# Refining a helical minibinder against an actinomycete DNA-binding protein

The target is a DNA-binding protein from Actinomycetes. The site is a mostly helical surface, assembled from segments near both ends of the chain, where hydrophobic side chains lie among arginines and other polar residues.

Target sequence: MRVLDALRDAPTGPHGSLERSAAHALNEQRRAVLVTDFVGGALSTAEVQAQLGYASPQAVHRLRTRKRLVGAPVGNKTWFPVWQFDGGRLRADLPRILELLARYTDDAIAADRIMRLQHEELGGISIADALDNPTTAAAAWRALTALGA

The starting design, a minibinder of 92 residues: SLEELLAQLYILIQIVAAHAKNENSKKQAKKMKKIFEEIVKEAEKGNKKSAKKIKSLAQKFLVKLLQIDVKPDRPASDAKLFLLDTFLKIAQ

A model of the two together, with the target as the first chain:
């Protein structure tokens, strides 16, 4: 029997209560891995404040509220992916990056996955890393734009 | 196993489709589902030609996925995130 045929014959959604419980457990495990990876590549509000030289954490939160910085709450802290920063300041090209990402998702963890996954067409580096290198930056912009094609 | 992965992805696709916010998102979800069916067929072949086709189909899958707005619901947003992560890896 072909796998696709078996999937089509199944009822919509998870099968039975045990299978639904197993699907939930797997989804929680997947979420934990992605959230841990997100935090591992991010700065807390306090770290962003310190890096940018801001007088208060409210200045950082205003950037997030105004969509000038992406971040997500995890636990009792808010975390901001590190690729948004360049030498103690926000990247000069961050508004364009965030404009493109906003066309695709409003989820900061999803935006981080887009920016950090490695691409063979970029020589095995991420869009975020490729944007920092003049020899790969044009290809990185094309890769980011192509997701929205 | 491959069969288990494909079954899990199918469940996630069904969750996203069931929570599509508007008519355009429902249309894109149907197209996304058809692209997944092509990916399953290519995965069942299992040759080197299929790997290239699967990468190309995964890119098309991502374009449709990113056009689907889901209702504000944790299981739906998680399903979209998991599909995004998985297919970004496949499309590499």
């Amino acid at each position: 029997m072909r796998v696709l045929d078996a999937l089509r014959d199944a009822p919509t959604g998870p099968h039975g209560s045990l299978e639904r419980s197993a699907a939930h457990a797997l989804n929680e495990q997947r979420r934990a891995v992605l959230v841990t990876d997100f935090v591992g590549g991010a700065l807390s509000t306090a770290e962003v404040q310190a890096q940018l030289g801001y007088a208060s954490p409210q200045a950082v939160h205003r950037l997030r509220t105004r969509k000038r910085l992406v971040g997500a709450p995890v636990g009792n802290k808010t975390w901001f992916p590190v690729w948004q920063f360049d030498g103690g300041r926000l990247r000069a090209d961050l508004p364009r990056i965030l404009e493109l990402l906003a066309r695709y998702t409003d989820d900061a963890i999803a935006a981080d996955r887009i920016m950090r996954l490695q691409h063979e067409e970029l020589g095995g580096i991420s869009i975020a890393d490729a944007l920092d290198n003049p020899t790969t930056a044009a290809a990185a912009w094309r890769a980011l734009t192509a997701l929205g094609a | 196993s491959l069969e288990e992965l494909l079954a899990q992805l199918y469940i996630l696709i069904q969750i996203v489709a069931a929570h599509a916010k508007n008519e355009n998102s429902k249309k894109q979800a149907k197209k996304m589902k058809k692209i997944f069916e092509e990916i399953v067929k290519e995965a069942e072949k299992g040759n080197k030609k299929s790997a290239k086709k699967i990468k190309s189909l995964a890119q098309k899958f991502l374009v449709k996925l990113l056009q689907i707005d889901v209702k504000p619901d944790r299981p739906a947003s998680d399903a979209k995130l998991f599909l995004l992560d998985t297919f970004l890896k496949i499309a590499q």

Everything said here about structure and binding, outcomes included, is computed rather than measured.

At the outset, binder helices 1 and 2 meet the target's N-terminal segment, and helix 3 reaches target Tyr104, Glu120 and Leu147. Helix 4 lies across the target helices bearing Leu34 and Arg113. Each round makes substitutions in the best binder so far, called the template, and is judged against it.

## Round 1: Leu62→Phe

Leu62, on binder helix 3, has no consistent contact with the target. Enlarging it to phenylalanine gives a large predicted loss, and the template is unchanged. The model can no longer place the binder with confidence. The ring may be too bulky for this spot, but no contacts are available to show it.

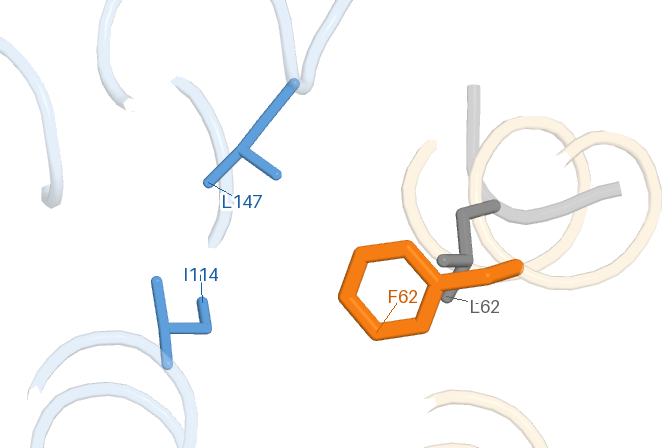
Leu62→Phe with target Ile114 and Leu147, showing the old side chain in gray, the new one in orange and target residues in blue. In every panel, a dashed line is a polar contact in that particular model; the text follows the consensus of the predictions, so the two can differ.

## Round 2: Gln92→Ser

The binder's C-terminal Gln92 only brushes the target loop from Leu117 to Glu120. With serine there, the model finds the design far more likely to bind, and it becomes the template.

Ser92 brushes the same loop just as lightly. Elsewhere, binder Glu44 gains hydrogen bonds to the backbone of target Met1 and Arg2, binder Leu62 meets target Leu147, and binder Leu88 leaves target Leu117. The serine's own contacts do not explain the gain.

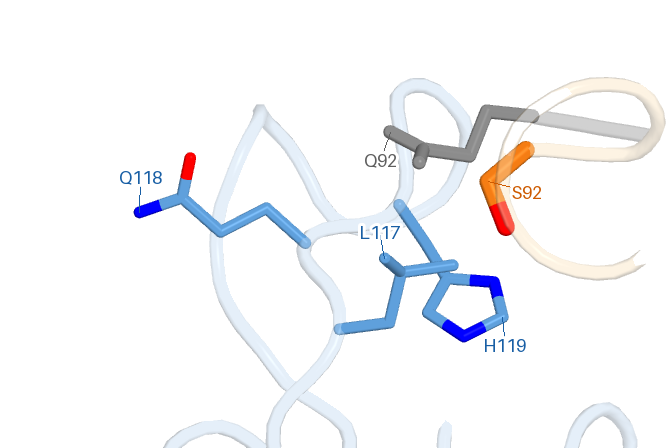
Gln92→Ser beside target Leu117, Gln118 and His119.

## Round 3: Lys55→Phe

Lys55, on binder helix 3, forms a salt bridge with target Glu120. Phenylalanine is predicted to be strongly deleterious, so the lysine stays. The ring merely grazes target Glu121, and binder Leu62 loses target Leu147. The likely cost is trading a charge pair for a hydrophobic group beside an acidic stretch.

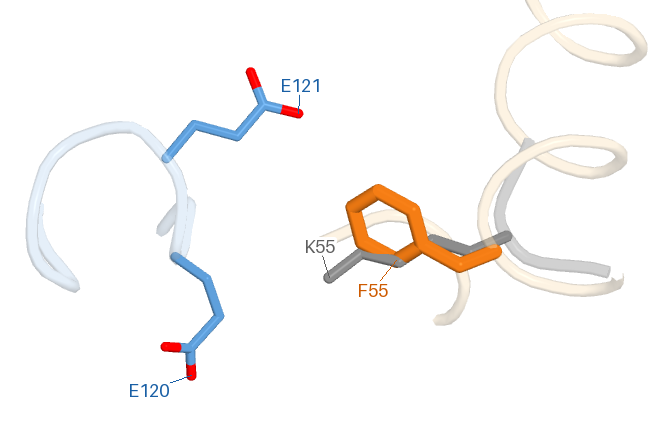
Lys55→Phe with target Glu120 and Glu121.

## Round 4: Leu81→Ile/Phe82→Leu

On binder helix 4, Leu81 rests against target Leu34, Ile109 and Ala110, while Phe82 covers target Asn27, Arg30, Arg31 and Leu34. Changing both brings a large predicted loss, and neither substitution is kept.

Ile81 now touches target Asp107, Ile109 and Ala110, and Leu82 retains target Asn27, Arg30 and Arg31. Binder Gln8 picks up target Ala23 and Asn27, while binder Glu44 and Leu62 lose packing contacts. Both new side chains miss target Leu34, which suggests poorer hydrophobic burial, though their effects cannot be separated.

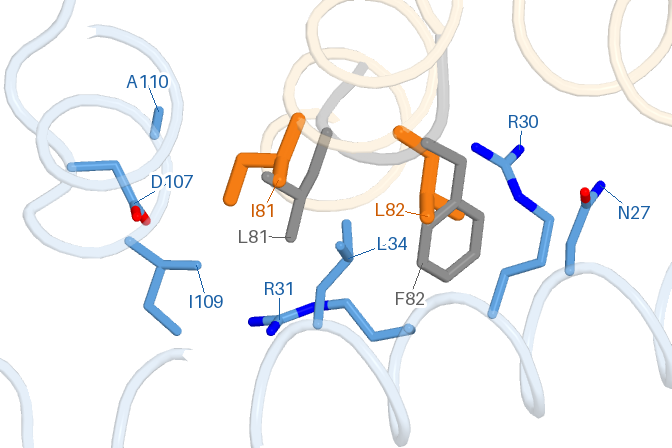
Leu81→Ile/Phe82→Leu among target Asn27, Arg30, Arg31, Leu34, Asp107, Ile109 and Ala110.

## Round 5: Tyr10→Phe/Leu84→Phe

Tyr10 of binder helix 1 lies against target Leu7, and Leu84 of helix 4 against target Ala110. By the model, the double variant is much less likely to bind, and it is set aside. No reliable binding mode emerges. A ring at position 84 could crowd the target helix, but losing the tyrosine hydroxyl may also contribute.

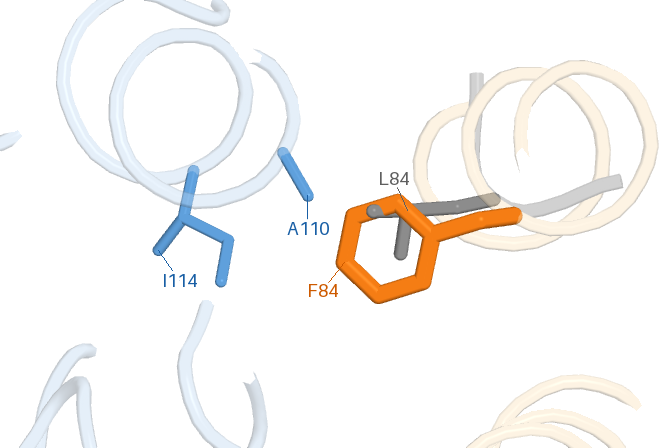
Leu84→Phe with target Ala110 and Ile114.

## Round 6: Leu66→Phe

Leu66, on binder helix 3, contacts target Tyr104 and Leu147. Phenylalanine yields a predicted gain and enters the template.

The ring keeps both partners, and plausibly offers a broader surface to this aromatic and aliphatic patch. The gain comes even though binder Leu62 parts from target Leu147, and binder Glu44 gives up its packing against target Met1 and its hydrogen bond to target Arg2.

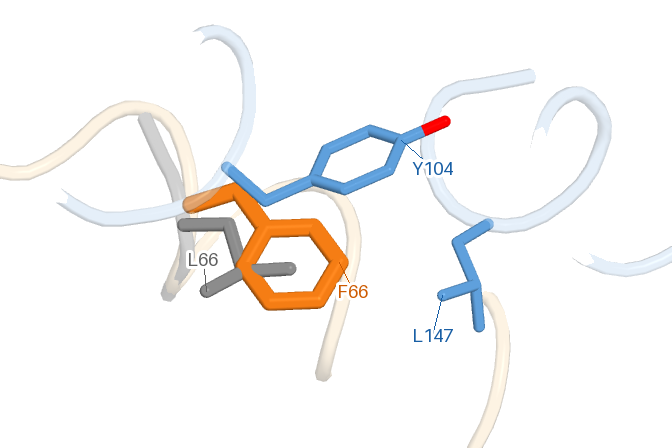
Leu66→Phe with target Tyr104 and Leu147.

## Round 7: Ile11→Phe

Ile11, on binder helix 1, has no regular partner on the target. The substitution is predicted to be neutral and is not adopted. Phe11 does reach target Gly13, Pro14 and Ala23, and binder Leu6 meets target Val3. Added contact alone is apparently not enough to improve a design.

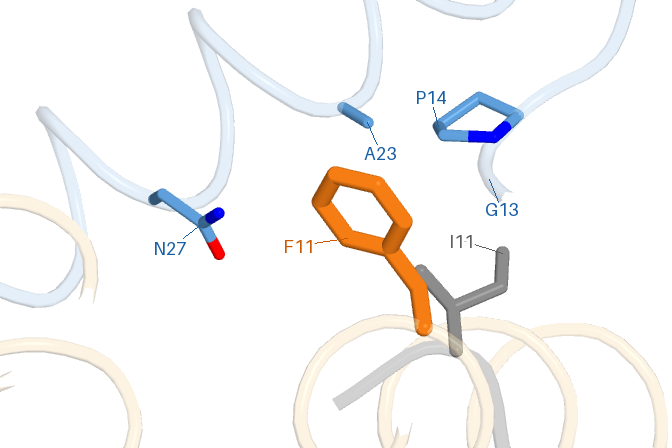
Ile11→Phe near target Gly13, Pro14, Ala23 and Asn27.

## Round 8: Asp85→Gly

Asp85, on binder helix 4, touches target Leu34 and forms a salt bridge with target Arg113. A large predicted loss follows its replacement, so aspartate remains. The variant has no dependable docked position. Glycine removes both charge and packing and also tends to destabilize helices, and any of these could be responsible.

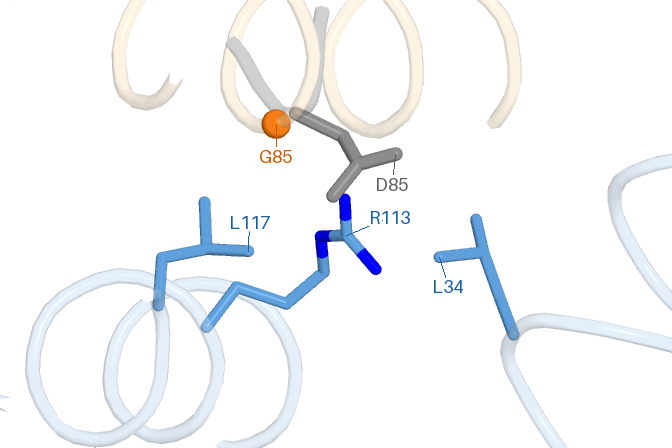
Asp85→Gly with target Leu34, Arg113 and Leu117.

## Round 9: Leu12→Asn/Pro75→Arg

Leu12 of binder helix 1 skims target Asn27 and Arg30, and Pro75 of helix 4 makes no lasting target contact. Together the substitutions are predicted to be beneficial, and both are carried forward.

Asn12 hydrogen-bonds to target Asn27, while Arg75 and binder Ile15 settle against target His24. Binder Lys41 and Glu44 gain packing with target Leu4 and Met1, respectively. Binder Gln8 loses its hydrogen bond to target Arg30, and binder Arg74 no longer sits against target Arg31. Better polar matching and less charge repulsion could both help, but neither substitution can be credited alone.

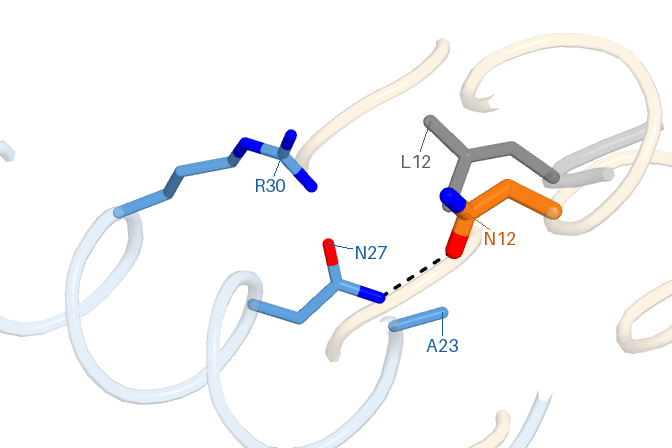
Leu12→Asn with target Ala23, Asn27 and Arg30.

## Round 10: Phe82→Ile

In the current template, binder Phe82 leans on target Arg30. Isoleucine leaves the prediction essentially level, and phenylalanine is retained. Ile82 contacts target Asn27 and Arg30, binder Gln8 regains its hydrogen bond to that arginine, and binder Ile11 meets target Ala23. An aromatic ring seems dispensable here, which casts some suspicion on Leu81→Ile in round 4.

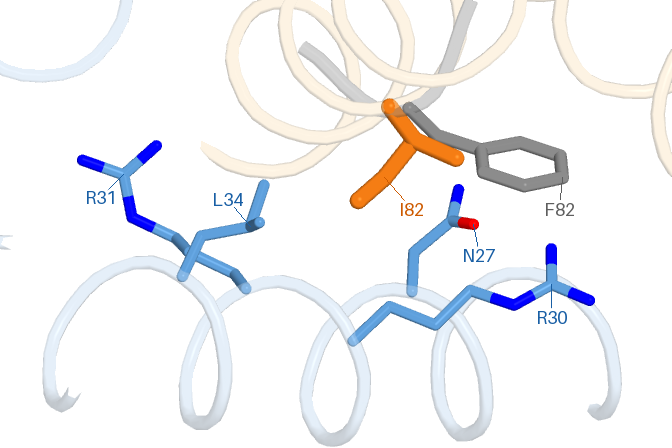
Phe82→Ile with target Asn27, Arg30, Arg31 and Leu34.

## Round 11: Tyr10→Leu/Phe82→Ile

Binder Tyr10 and Phe82 contact target Leu7 and Arg30, respectively. With both rings replaced, the design is about as likely to bind by the model, and the template stands. Leu10 keeps target Leu7, Ile82 again meets target Asn27 and Arg30, and binder Ile11 touches target Ala23. Aliphatic side chains appear able to supply comparable packing at both positions.

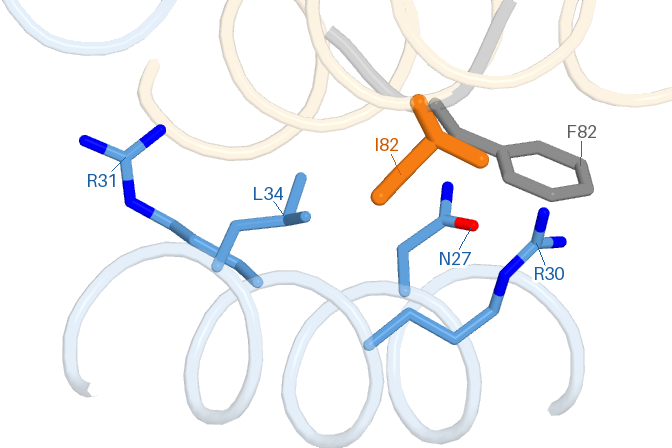
The Phe82→Ile substitution of this pair, with target Asn27, Arg30, Arg31 and Leu34.

## Round 12: Tyr10→Leu/Val63→Ala

Binder Tyr10 sits against target Leu7, and Val63 of helix 3 against the target's terminal Ala149. The pair is predicted to be neutral and is not kept.

Leu10 holds the same partner, while Ala63 shifts to target Gly148, whose backbone gains a hydrogen bond with binder Gln59. Binder Leu88 reaches target Leu147, and binder Lys41 leaves target Leu4. The target's C-terminus may simply accommodate the smaller side chain.

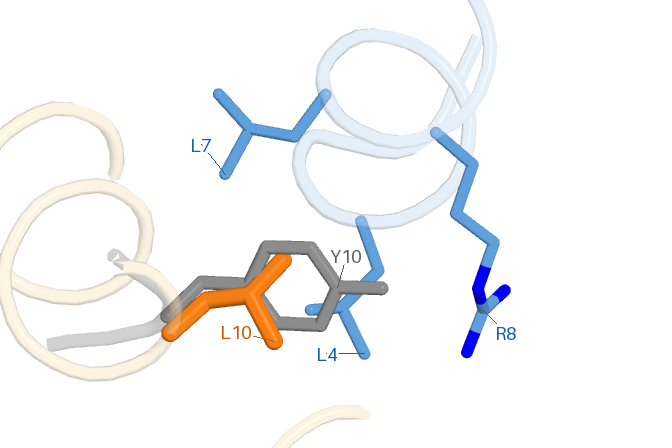
Tyr10→Leu with target Leu4, Leu7 and Arg8.

## Round 13: Ser92→Gln

By now binder Ser92 hydrogen-bonds to the backbone of target Gln118, rests on target His119 and shares a main-chain hydrogen bond with target Glu120. Restoring glutamine produces no appreciable predicted change, so serine stays.

Gln92 only skims these residues, and binder Lys41 and Lys89 lose target Leu4 and Leu117, respectively. Since the reversal does not undo the gain of round 2, serine's advantage probably depends on the rest of the sequence.

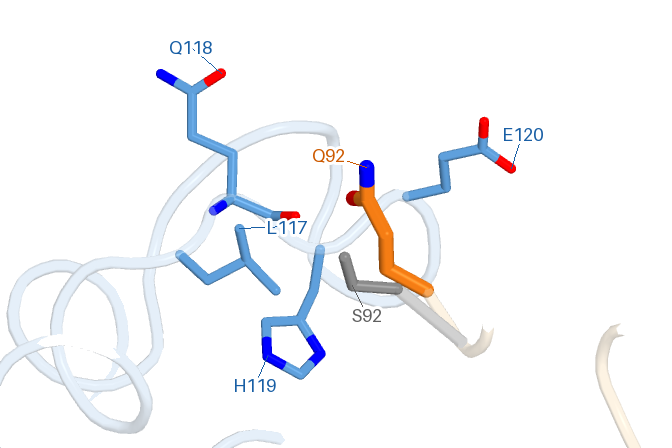
Ser92→Gln beside target Leu117, Gln118, His119 and Glu120.

## Round 14: Val70→Leu

Val70 lies in a binder loop with no persistent target contact. The model registers neither gain nor loss, and valine remains. Leucine finds no steady partner either, as might be expected of a conservative change outside the interface.

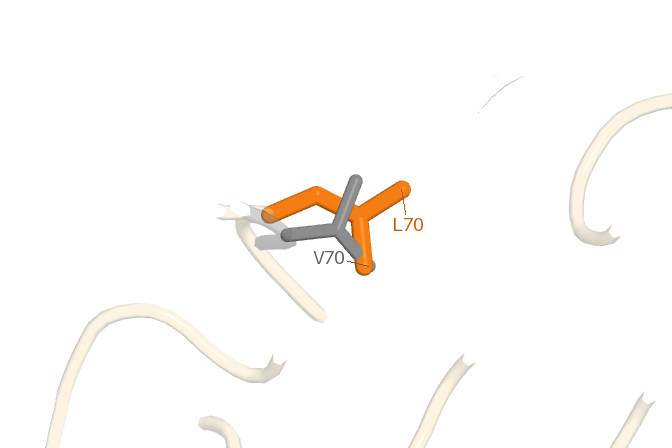
Val70→Leu, with no target residue near enough to be drawn.

## Round 15: Leu81→Gln

Binder Leu81 nestles among target Arg31, Leu34, Ile109 and Ala110. Glutamine is predicted to be strongly deleterious and is discarded. The model finds no convincing arrangement of the complex. A polar amide is presumably costly to bury in this largely hydrophobic patch.

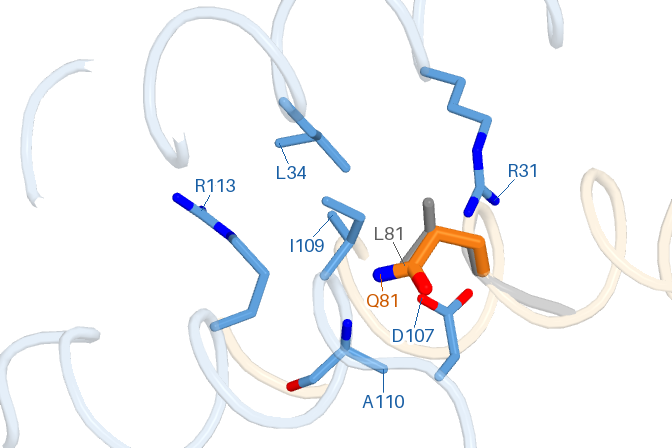
Leu81→Gln, with the variant laid onto the earlier design's pose, among target Arg31, Leu34, Asp107, Ile109, Ala110 and Arg113.

## Round 16: Ala79→Lys/Leu88→Glu

On binder helix 4, Ala79 just reaches target Asn27, and Leu88 lies against target Arg113 and Ile114. The result is a large predicted loss, leaving the template as it was.

The binder docks differently, with Lys79 grazing target Pro14 and Glu88 forming a salt bridge with target Arg113. That charge pair may be a poor exchange for leucine's hydrophobic packing, although the lysine could also drive the change.

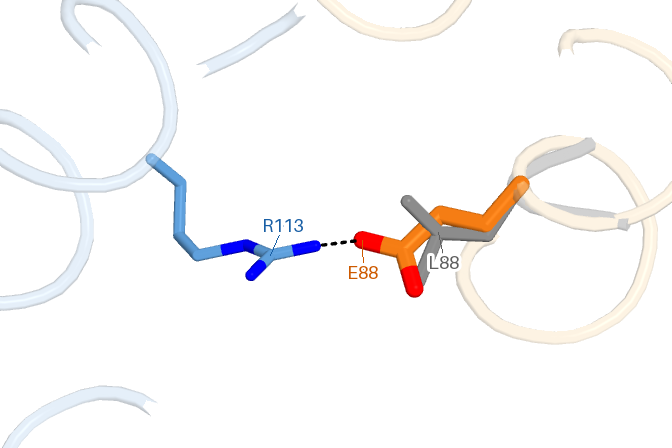
Leu88→Glu and target Arg113, with the old binder laid onto the new pose.

## Round 17: Leu81→Ala

This substitution shortens binder Leu81, which contacts target Arg31, Leu34, Ile109 and Ala110. The model makes binding far less likely, and leucine is kept.

Ala81 scarcely reaches target Arg31 and Leu34 and loses the other partners, while binder Ser92 gains target Leu117. Alanine favors helices, so unfilled space is the likelier cause. Taken with glutamine and, less cleanly, isoleucine, this suggests a need for leucine's size and shape as well as its hydrophobicity.

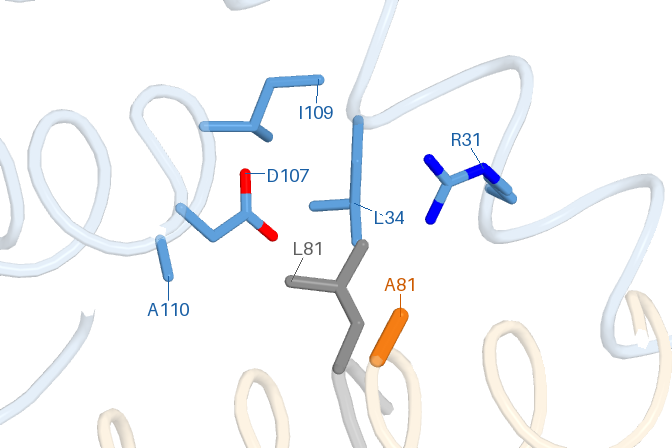
Leu81→Ala with target Arg31, Leu34, Asp107, Ile109 and Ala110.

## The final design

The best design is the template from round 9, carrying Leu12→Asn/Leu66→Phe/Pro75→Arg/Gln92→Ser. It shows a large predicted gain over the start, and its interface is modelled with confidence.

Final sequence: SLEELLAQLYINIQIVAAHAKNENSKKQAKKMKKIFEEIVKEAEKGNKKSAKKIKSLAQKFLVKLFQIDVKPDRRASDAKLFLLDTFLKIAS

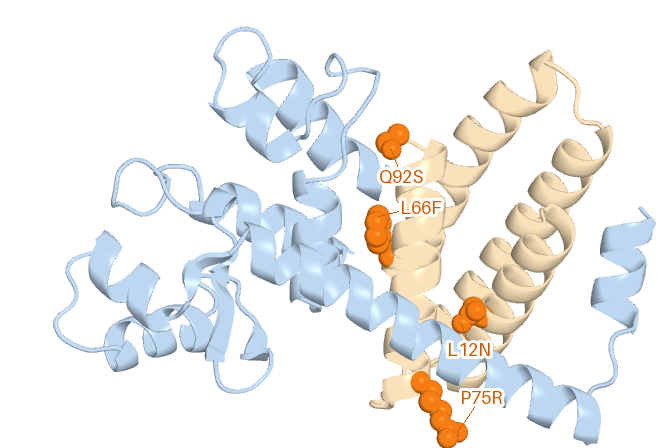
The whole final complex, with the target pale blue, the binder pale orange and the side chains that differ from the start as orange spheres.

## What this target wants from a binder

The predictions favor a closely fitted binder helix 4. The clearest preferences are leucine at 81, filling the patch around target Leu34, Ile109 and Ala110, and aspartate at 85, paired with target Arg113. Leucines at binder positions 84 and 88 also look worth keeping, though both are tested only in double substitutions.

On binder helix 3, the model prefers lysine at 55 opposite target Glu120, and phenylalanine at 66 against target Tyr104 and Leu147. Binder Asn12 and Arg75 are favored as a pair, facing target Asn27 and His24, while serine at 92 helps in some sequence contexts. Binder Glu37, Val40 and Glu44 engage the target's N-terminal segment but remain untested. Binder positions 10 and 82 accept the aliphatic leucine and isoleucine, respectively, and 11, 63 and 70 tolerate the changes tried.

The predictions argue against a small or polar residue at binder position 81, against removing the salt bridges at 55 and 85, and against phenylalanine at 62. More tentatively, they disfavor β-branching at 81, extra bulk at 84 and a negative charge at 88.